# Fitting a nanobody to ribosomal protein uL18

A binder settling on exposed strands and loops has to displace water from a mixture of rings, polar groups and charges. Covering a ring can pay, while covering a polar group without offering it a partner can cost. Here that problem is posed by uL18, a large ribosomal subunit protein from Bartonella henselae, and the binder is a 126-residue nanobody. Every structure and binding effect described below is a computed prediction, not a measurement.

Target: MVSSKDIIQRRARRVRRRIKMVSGNRLRLSIYRSNQNIYAQIIDDLRGCTLVSASTLDGDLKKSLKSGSDKEAAFAVGKLIAERAKKAGVNEVVFDRGAYVYHGRVKALAEAAREGGLNF

Starting nanobody: QVQLVESGGGLVQAGGSLRLSCAVSGRISSNYWMGWFRQAPGKEREFVATIAWEGDFMLYADSVKGRFTISRDTAKNMVFLQMNSLKIEDTALYYCAVIPERGIFDSNPVGKVDYWGQGTQVTVSS

Predicted complex (target, then binder):
């Protein structure tokens, strides 16, 4: 029997395959959301590695945030990933929201990343 | 109860590749991460790589970035470590591990591991 996690994973794989067809293996801003934290990373799919990352568990953010799971935390992660991307020379990415709806925390992170200078 | 069984270790020349596998038995919750650690002779066990069980978020030790790739197959309950461009200093006993989310950014992640495998030996020769 196919679980809801399996359905979510299949949807995420379909989104990534379409991104590759359109973007030609550009750098990818990927999001992972747990129950208590939100994570972002910029992946070079050709090399199979992460160039930069940020999360609500980063020490400086952890000290300043009351929660790792609200929109305010997601916005902070978005600003941090954009700052780290700039230092690494990364300006343009393809946004990969995976199976998540573009709303709430995912939207807040994406808008903060754009405000911080990432183009997508 | 979770059990972890590593395989795929062996002898390889420097510059070569190996793929480690970890068979996971038992149930892993959505808040756990899977990881690889290693222990070289005479040294402390150290972190190598980790991956969120639910997603594709990965973290790597600086010494292996660009050379090693962690992955998983939830349908088969398997975790993998693809090791490329192996160096003599990669020689170690490699352990599969289950790490709670709260422990993945700890200064001593070894102490936060909930379950360890038995280890598989990787030996890199010149």
């Amino acid at each position: 029997m196919v679980s809801s996690k399996d359905i979510i994973q299949r949807r995420a794989r379909r989104v990534r395959r379409r991104i590759k067809m359109v973007s030609g293996n550009r750098l990818r801003l990927s999001i992972y959301r747990s129950n208590q934290n939100i994570y972002a990373q910029i992946i070079d799919d050709l090399r199979g590695c992460t160039l930069v990352s940020a999360s609500t568990l980063d020490g400086d953010l952890k000290k300043s945030l009351k929660s790792g799971s609200d929109k305010e935390a997601a916005f902070a992660v978005g600003k941090l990933i954009a700052e780290r991307a700039k230092k690494a020379g990364v300006n343009e990415v393809v946004f990969d929201r995976g199976a998540y709806v573009y709303h709430g925390r995912v939207k807040a992170l994406a808008e903060a990343a754009r405000e911080g200078g990432l183009n997508f | 109860q979770v059990q972890l069984v590593e395989s795929g270790g062996g002898l390889v020349q420097a510059g070569g590749s190996l793929r480690l596998s970890c068979a996971v038995s038992g149930r892993i919750s959505s808040n756990y991460w899977m990881g690889w650690f290693r222990q070289a002779p005479g040294k402390e066990r150290e972190f190598v790589a980790t991956i969120a069980w639910e997603g594709d978020f990965m973290l790597y030790a600086d010494s292996v970035k660009g050379r090693f790739t962690i992955s998983r197959d939830t349908a088969k309950n398997m975790v993998f470590l693809q090791m490329n461009s192996l160096k003599i200093e990669d020689t170690a006993l490699y352990y599969c591990a289950v790490i709670p989310e709260r422990g993945i950014f700890d200064s001593n992640p070894v102490g936060k591991v909930d379950y360890w495998g038995q280890g598989t030996q990787v030996t890199v020769s010149s």

Residues are numbered sequentially along each chain, without an antibody numbering scheme. The starting design has no reliable modelled pose and serves as the current lead until a mutant beats it.

## CDR3 and the target's loops

Is predicted binding preserved in the R102G+F105M mutant? It is preserved and improved, making this the current lead. A pose emerges in which the binder's Met105 rests on the target's Leu57, with Gly102 grazing the same residue. Flexible methionine plausibly suits that exposed leucine, but either edit could be responsible.

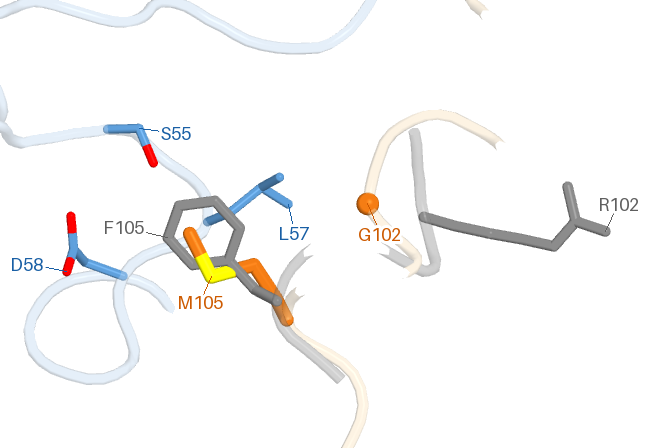
F105M and R102G near the target's Ser55, Leu57 and Asp58, with old side chains gray, new ones orange and target residues blue. In every panel, a dashed line is a polar contact in that particular model; the discussion ignores those that don't recur across predictions.

## CDR2 and the target's strands

Weaker or stronger: the binder with A52L+G55V+F57Y? Stronger, by prediction, and all three edits are kept. Leu52 reaches the target's Tyr32 and Tyr39, where alanine met only Tyr32, and Val55 packs on Tyr32, which glycine hardly reached. The binder's Tyr57 lies along the strands, hydrogen bonding to the target's Ser55 and the backbone of Ala54 and Ser55, as phenylalanine did not. The pose shifts, bringing the binder's Trp33 onto the target's Leu57 and giving up a salt bridge to the target's Arg28.

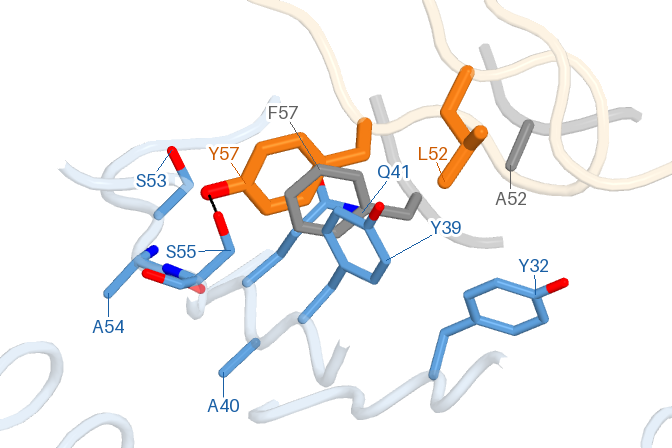
F57Y and A52L beside the target's Tyr32, Tyr39, Gln41 and Ser55.

Is the Y57P+E101Y mutant a poorer binder than the current lead? Yes, it is predicted to be far poorer, with no dependable pose. Proline removes the binder's Tyr57 ring and hydroxyl, while Tyr101 replaces a glutamate that hydrogen bonds to the target's Ser34, Asn37 and Tyr39. Either loss might be enough.

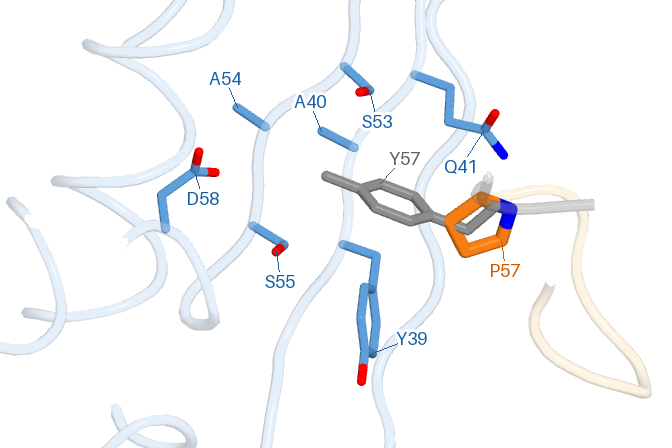
Y57P against the target's Tyr39, Gln41 and Ser53 to Ser55.

Does Y57F+M105F outperform the current lead? No, it badly underperforms in the model and finds no settled pose. The binder loses its Tyr57 hydroxyl, and a rigid ring replaces Met105, which now only brushes the target's Leu57 and Lys62.

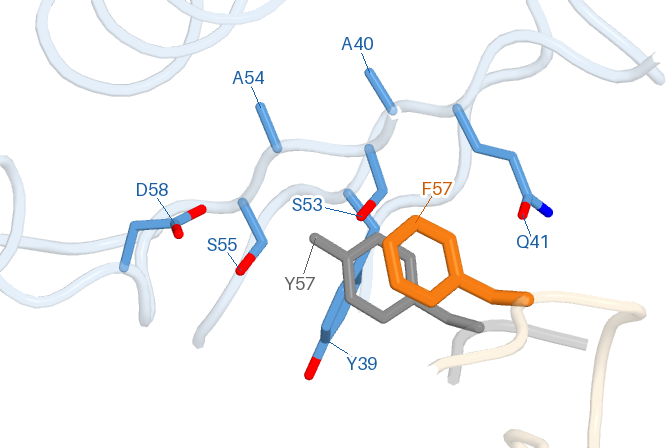
Y57F with the target's Tyr39, Gln41, Ala54 and Ser55.

Would Y57F alone hurt the binder's grip? Yes, it is expected to weaken it. The ring packs on the same target residues, but its hydrogen bonds to Ala54 and Ser55 vanish, which points to the hydroxyl's value. The drop is smaller than with both edits, suggesting that Phe105 adds harm of its own.

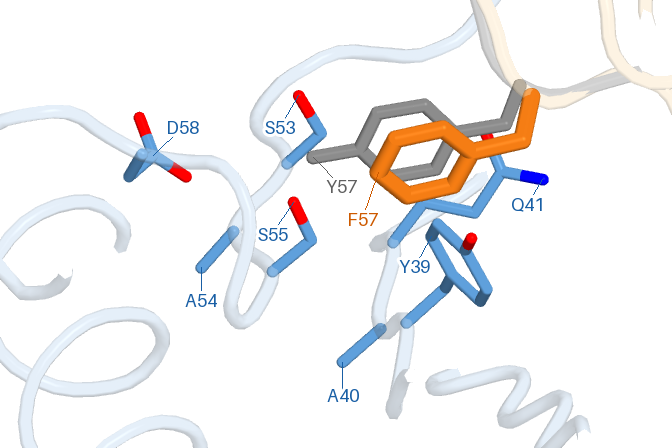
Y57F alongside the target's Tyr39 and Ser53 to Ser55.

## The CDRs around the target's tyrosines

Should W33V+E101H go into affinity maturation? No, it seems to undermine predicted binding severely, leaving no trustworthy pose. The binder's Trp33 spans the target's Tyr39 and Leu57, probably too far for valine. Histidine may also fail to reproduce the hydrogen bonds of Glu101's carboxylate.

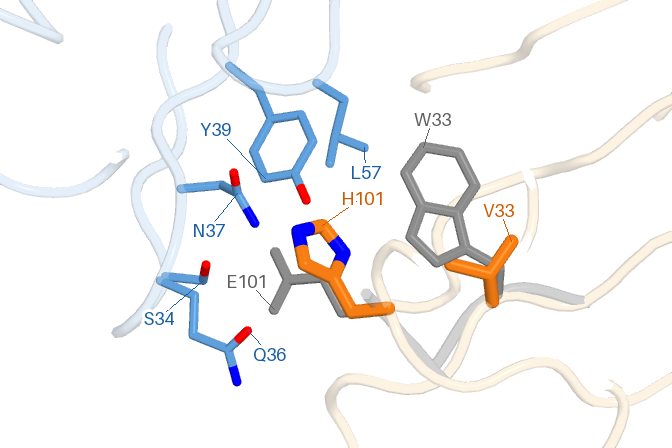
E101H and W33V near the target's Ser34, Asn37, Tyr39 and Leu57.

Is binding preserved with L52F+D56N? Yes, it is essentially preserved in the prediction, and the current lead stays. Phe52 covers the target's Tyr32 and Tyr39 as leucine does. The binder's backbone hydrogen bond to the target's Gln41 passes from position 56 to Val55, so little changes overall.

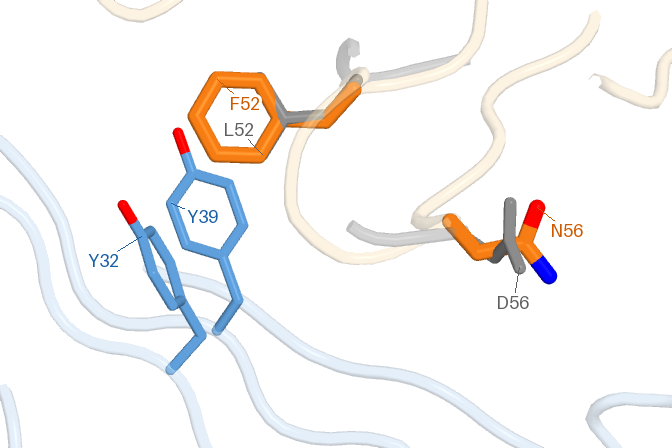
L52F and D56N with the target's Tyr32 and Tyr39.

Weaker or stronger: the binder with N31D+E54I? It is computed to be stronger and becomes the current lead. Asp31 keeps asparagine's hydrogen bond to the target's Tyr32. Ile54 stays against that ring but gives up glutamate's salt bridge to the target's Lys5, and the binder's Val55 gains a backbone hydrogen bond to the target's Gln41. A nonpolar neighbor may suit Tyr32 better, though the two edits cannot be separated.

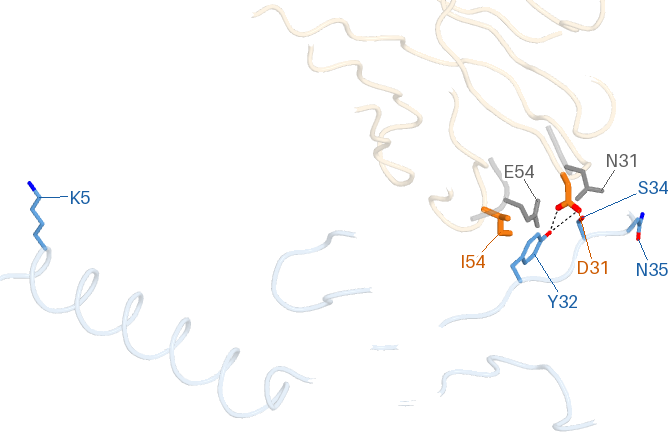
E54I and N31D near the target's Lys5 and Tyr32.

Is L52F+E101R a poorer binder than the current lead? Yes, much poorer by prediction, and no convincing pose forms. Since Phe52 is tolerated in an earlier mutant, suspicion falls on Arg101. It puts a long, positive hydrogen-bond donor where an acceptor engaged the target's Ser34, Asn37 and Tyr39.

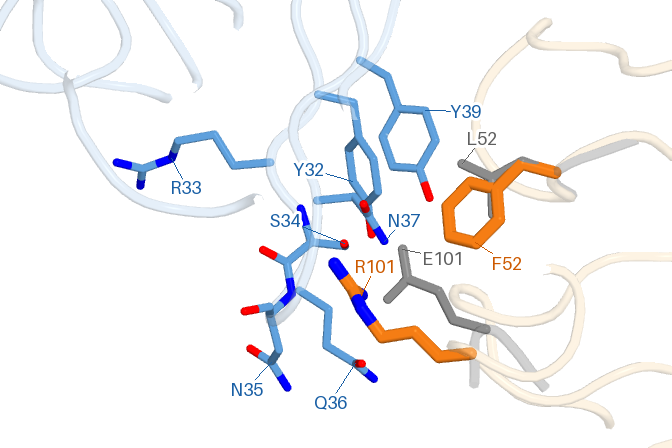
E101R and L52F beside the target's Tyr32, Ser34, Asn37 and Tyr39.

Does D56G outperform the current lead? Yes, it does in the model, and the edit is carried forward. Aspartate and glycine alike only skim the target's Gln41, while the binder's Glu101 shifts its packing from the target's Asn37 to Tyr39. These contacts do not explain the gain, although glycine may ease the CDR2 turn.

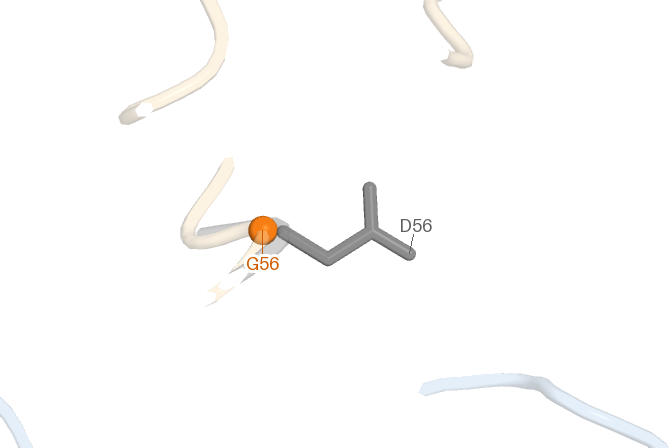
D56G, with no target residue near enough to be drawn.

Would S30R hurt the grip? No, predicted binding holds steady, and the edit is not kept. The binder's Ser30 just grazes the target's Lys5, and arginine finds no lasting partner. The binder's Glu101 stops packing on the target's Tyr39, at no evident cost.

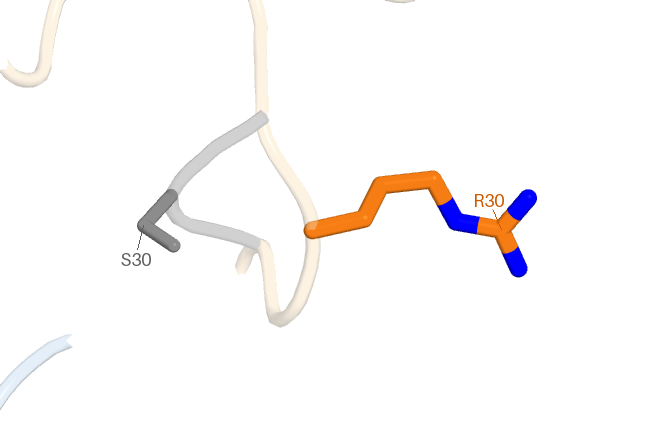
S30R, with no target residue within drawing range.

Should L52V go into affinity maturation? No, it is predicted to undermine binding heavily. The shorter valine still meets the target's Tyr39 but loses Tyr32. The binder also loses hydrogen bonds from Asp31 to Tyr32 and from Tyr57 to the Ala54 backbone, along with Trp33's packing on Tyr39, and new contacts elsewhere do not compensate. Position 52 apparently needs the reach to cover both tyrosines, as leucine and phenylalanine do.

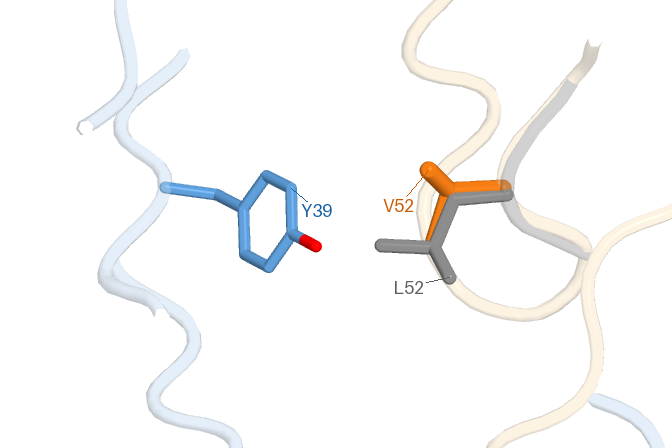
L52V next to the target's Tyr39.

## The surface around the target's Leu57

Is binding preserved with Y57H+L59W+E101L? No, it is sharply reduced in the prediction, and the pose becomes uncertain. His57 is shorter than the binder's tyrosine, and Leu101 has no side-chain group for hydrogen bonding. Trp59 adds bulk where the binder only brushed the target's Leu57. The blame cannot be divided among them.

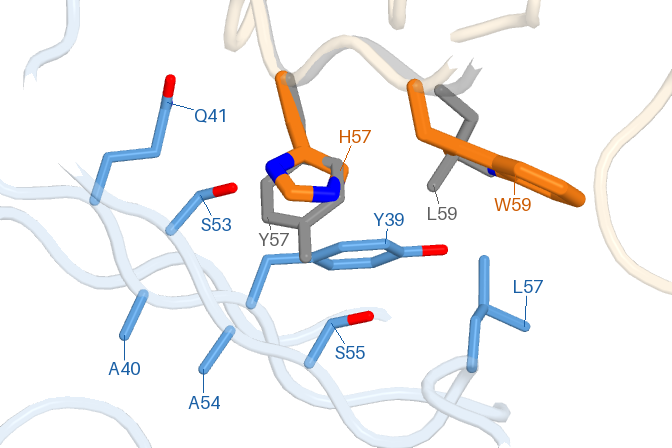
Y57H and L59W by the target's Tyr39, Ser55 and Leu57.

Weaker or stronger: the binder with W33F+N108G? Stronger in the model, so it takes over as the current lead. Phe33 spans the target's Tyr39 and Leu57 as tryptophan does, and position 108 makes no steady contact before or after. The binder's Asp106 now packs on the target's Leu57 and forms a backbone-to-backbone hydrogen bond with it, while Met105 packs on the target's Lys62. The binder's Tyr57 gives up its bond to the Ala54 backbone. The smaller ring, the flexible glycine or both may let CDR3 settle closer.

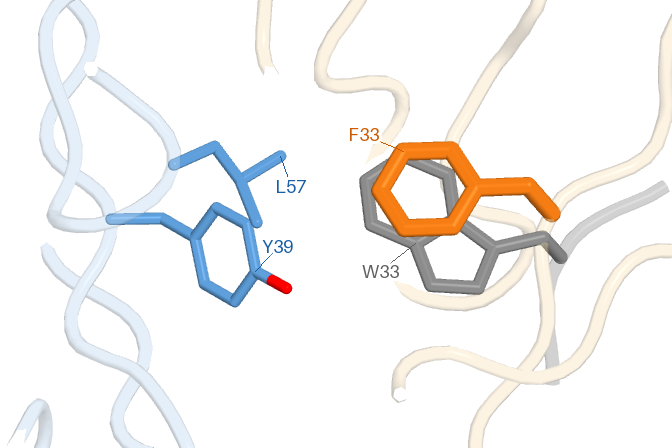
W33F with the target's Tyr39 and Leu57.

Is D31M+F33L+L59V a poorer binder than the current lead? Yes, it is expected to be far poorer, with no reliable pose. Met31 gives up the carboxylate that bonds to the target's Tyr32, Leu33 removes the ring spanning Tyr39 and Leu57, and Val59 shortens a marginal contact with Leu57. The first two look likelier causes, but neither is tested alone.

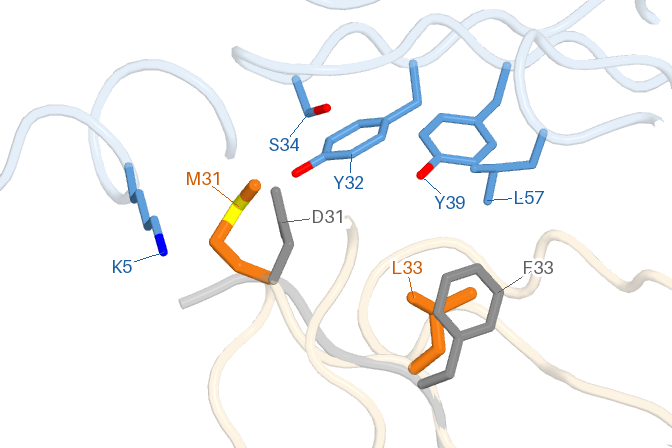
D31M and F33L among the target's Tyr32, Tyr39 and Leu57.

Does F33V+D106L outperform the current lead? No, it falls far short in the prediction. Val33 loses steady contact with the target. Leu106 removes a like charge beside the target's Asp58, yet it loses aspartate's hydrogen bonds to the backbone of Leu57 and Gly59 and barely reaches either residue. The binder's Met105 also slips off the target's Lys62, and small gains elsewhere do not make up the difference.

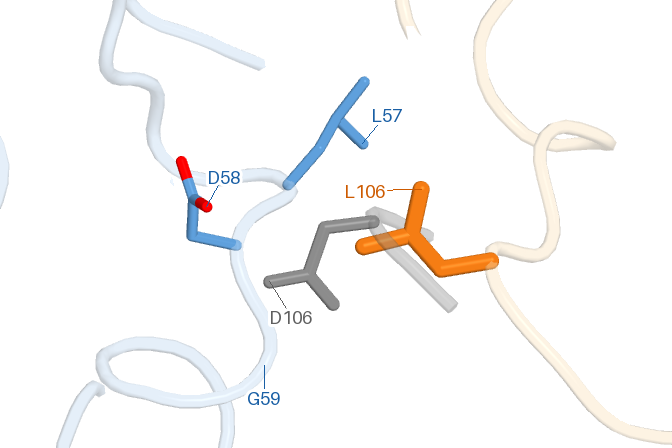
D106L beside the target's Leu57, Asp58 and Gly59.

## What uL18 wants from a binder

The best design is the W33F+N108G mutant, which also carries N31D, A52L, E54I, G55V, D56G, F57Y, R102G and F105M. It is predicted to bind far better than the start, with a confidently modelled interface.

Final nanobody: QVQLVESGGGLVQAGGSLRLSCAVSGRISSDYFMGWFRQAPGKEREFVATILWIVGYMLYADSVKGRFTISRDTAKNMVFLQMNSLKIEDTALYYCAVIPEGGIMDSGPVGKVDYWGQGTQVTVSS

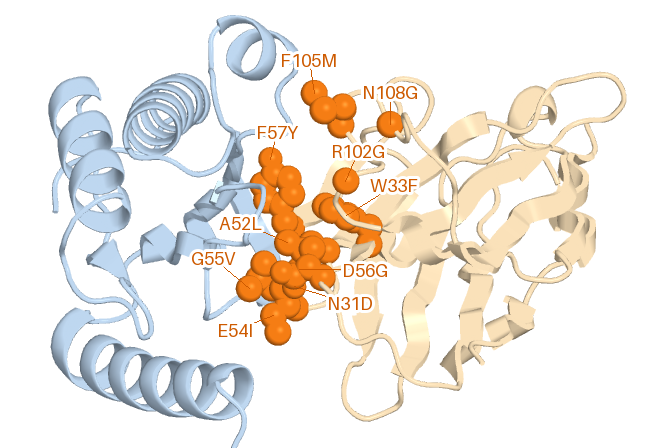
The final complex, with the target pale blue, the binder pale orange and side chains that differ from the start as orange spheres.

The predictions favor nonpolar cover for the target's Tyr32 and Tyr39. That means a side chain with leucine's reach at binder position 52, supported by Ile54 and Val55, and an aromatic ring at 33 spanning the target's Tyr39 and Leu57. They also favor well-placed polar groups: the binder's Tyr57 hydroxyl at the target's Ser55, Glu101 at Ser34, Asn37 and Tyr39, and Asp31 at Tyr32. The binder's Met105 and Asp106 hold the stretch from the target's Leu57 to Lys62, while glycine suits binder position 56 and position 30 seems to matter little.

The clearest things to avoid are shortening the binder's Leu52 to valine and removing its Tyr57 hydroxyl. Every mutant that replaces Glu101 or Asp106, or removes the ring at 33, also fares much worse in the predictions, though always alongside other edits.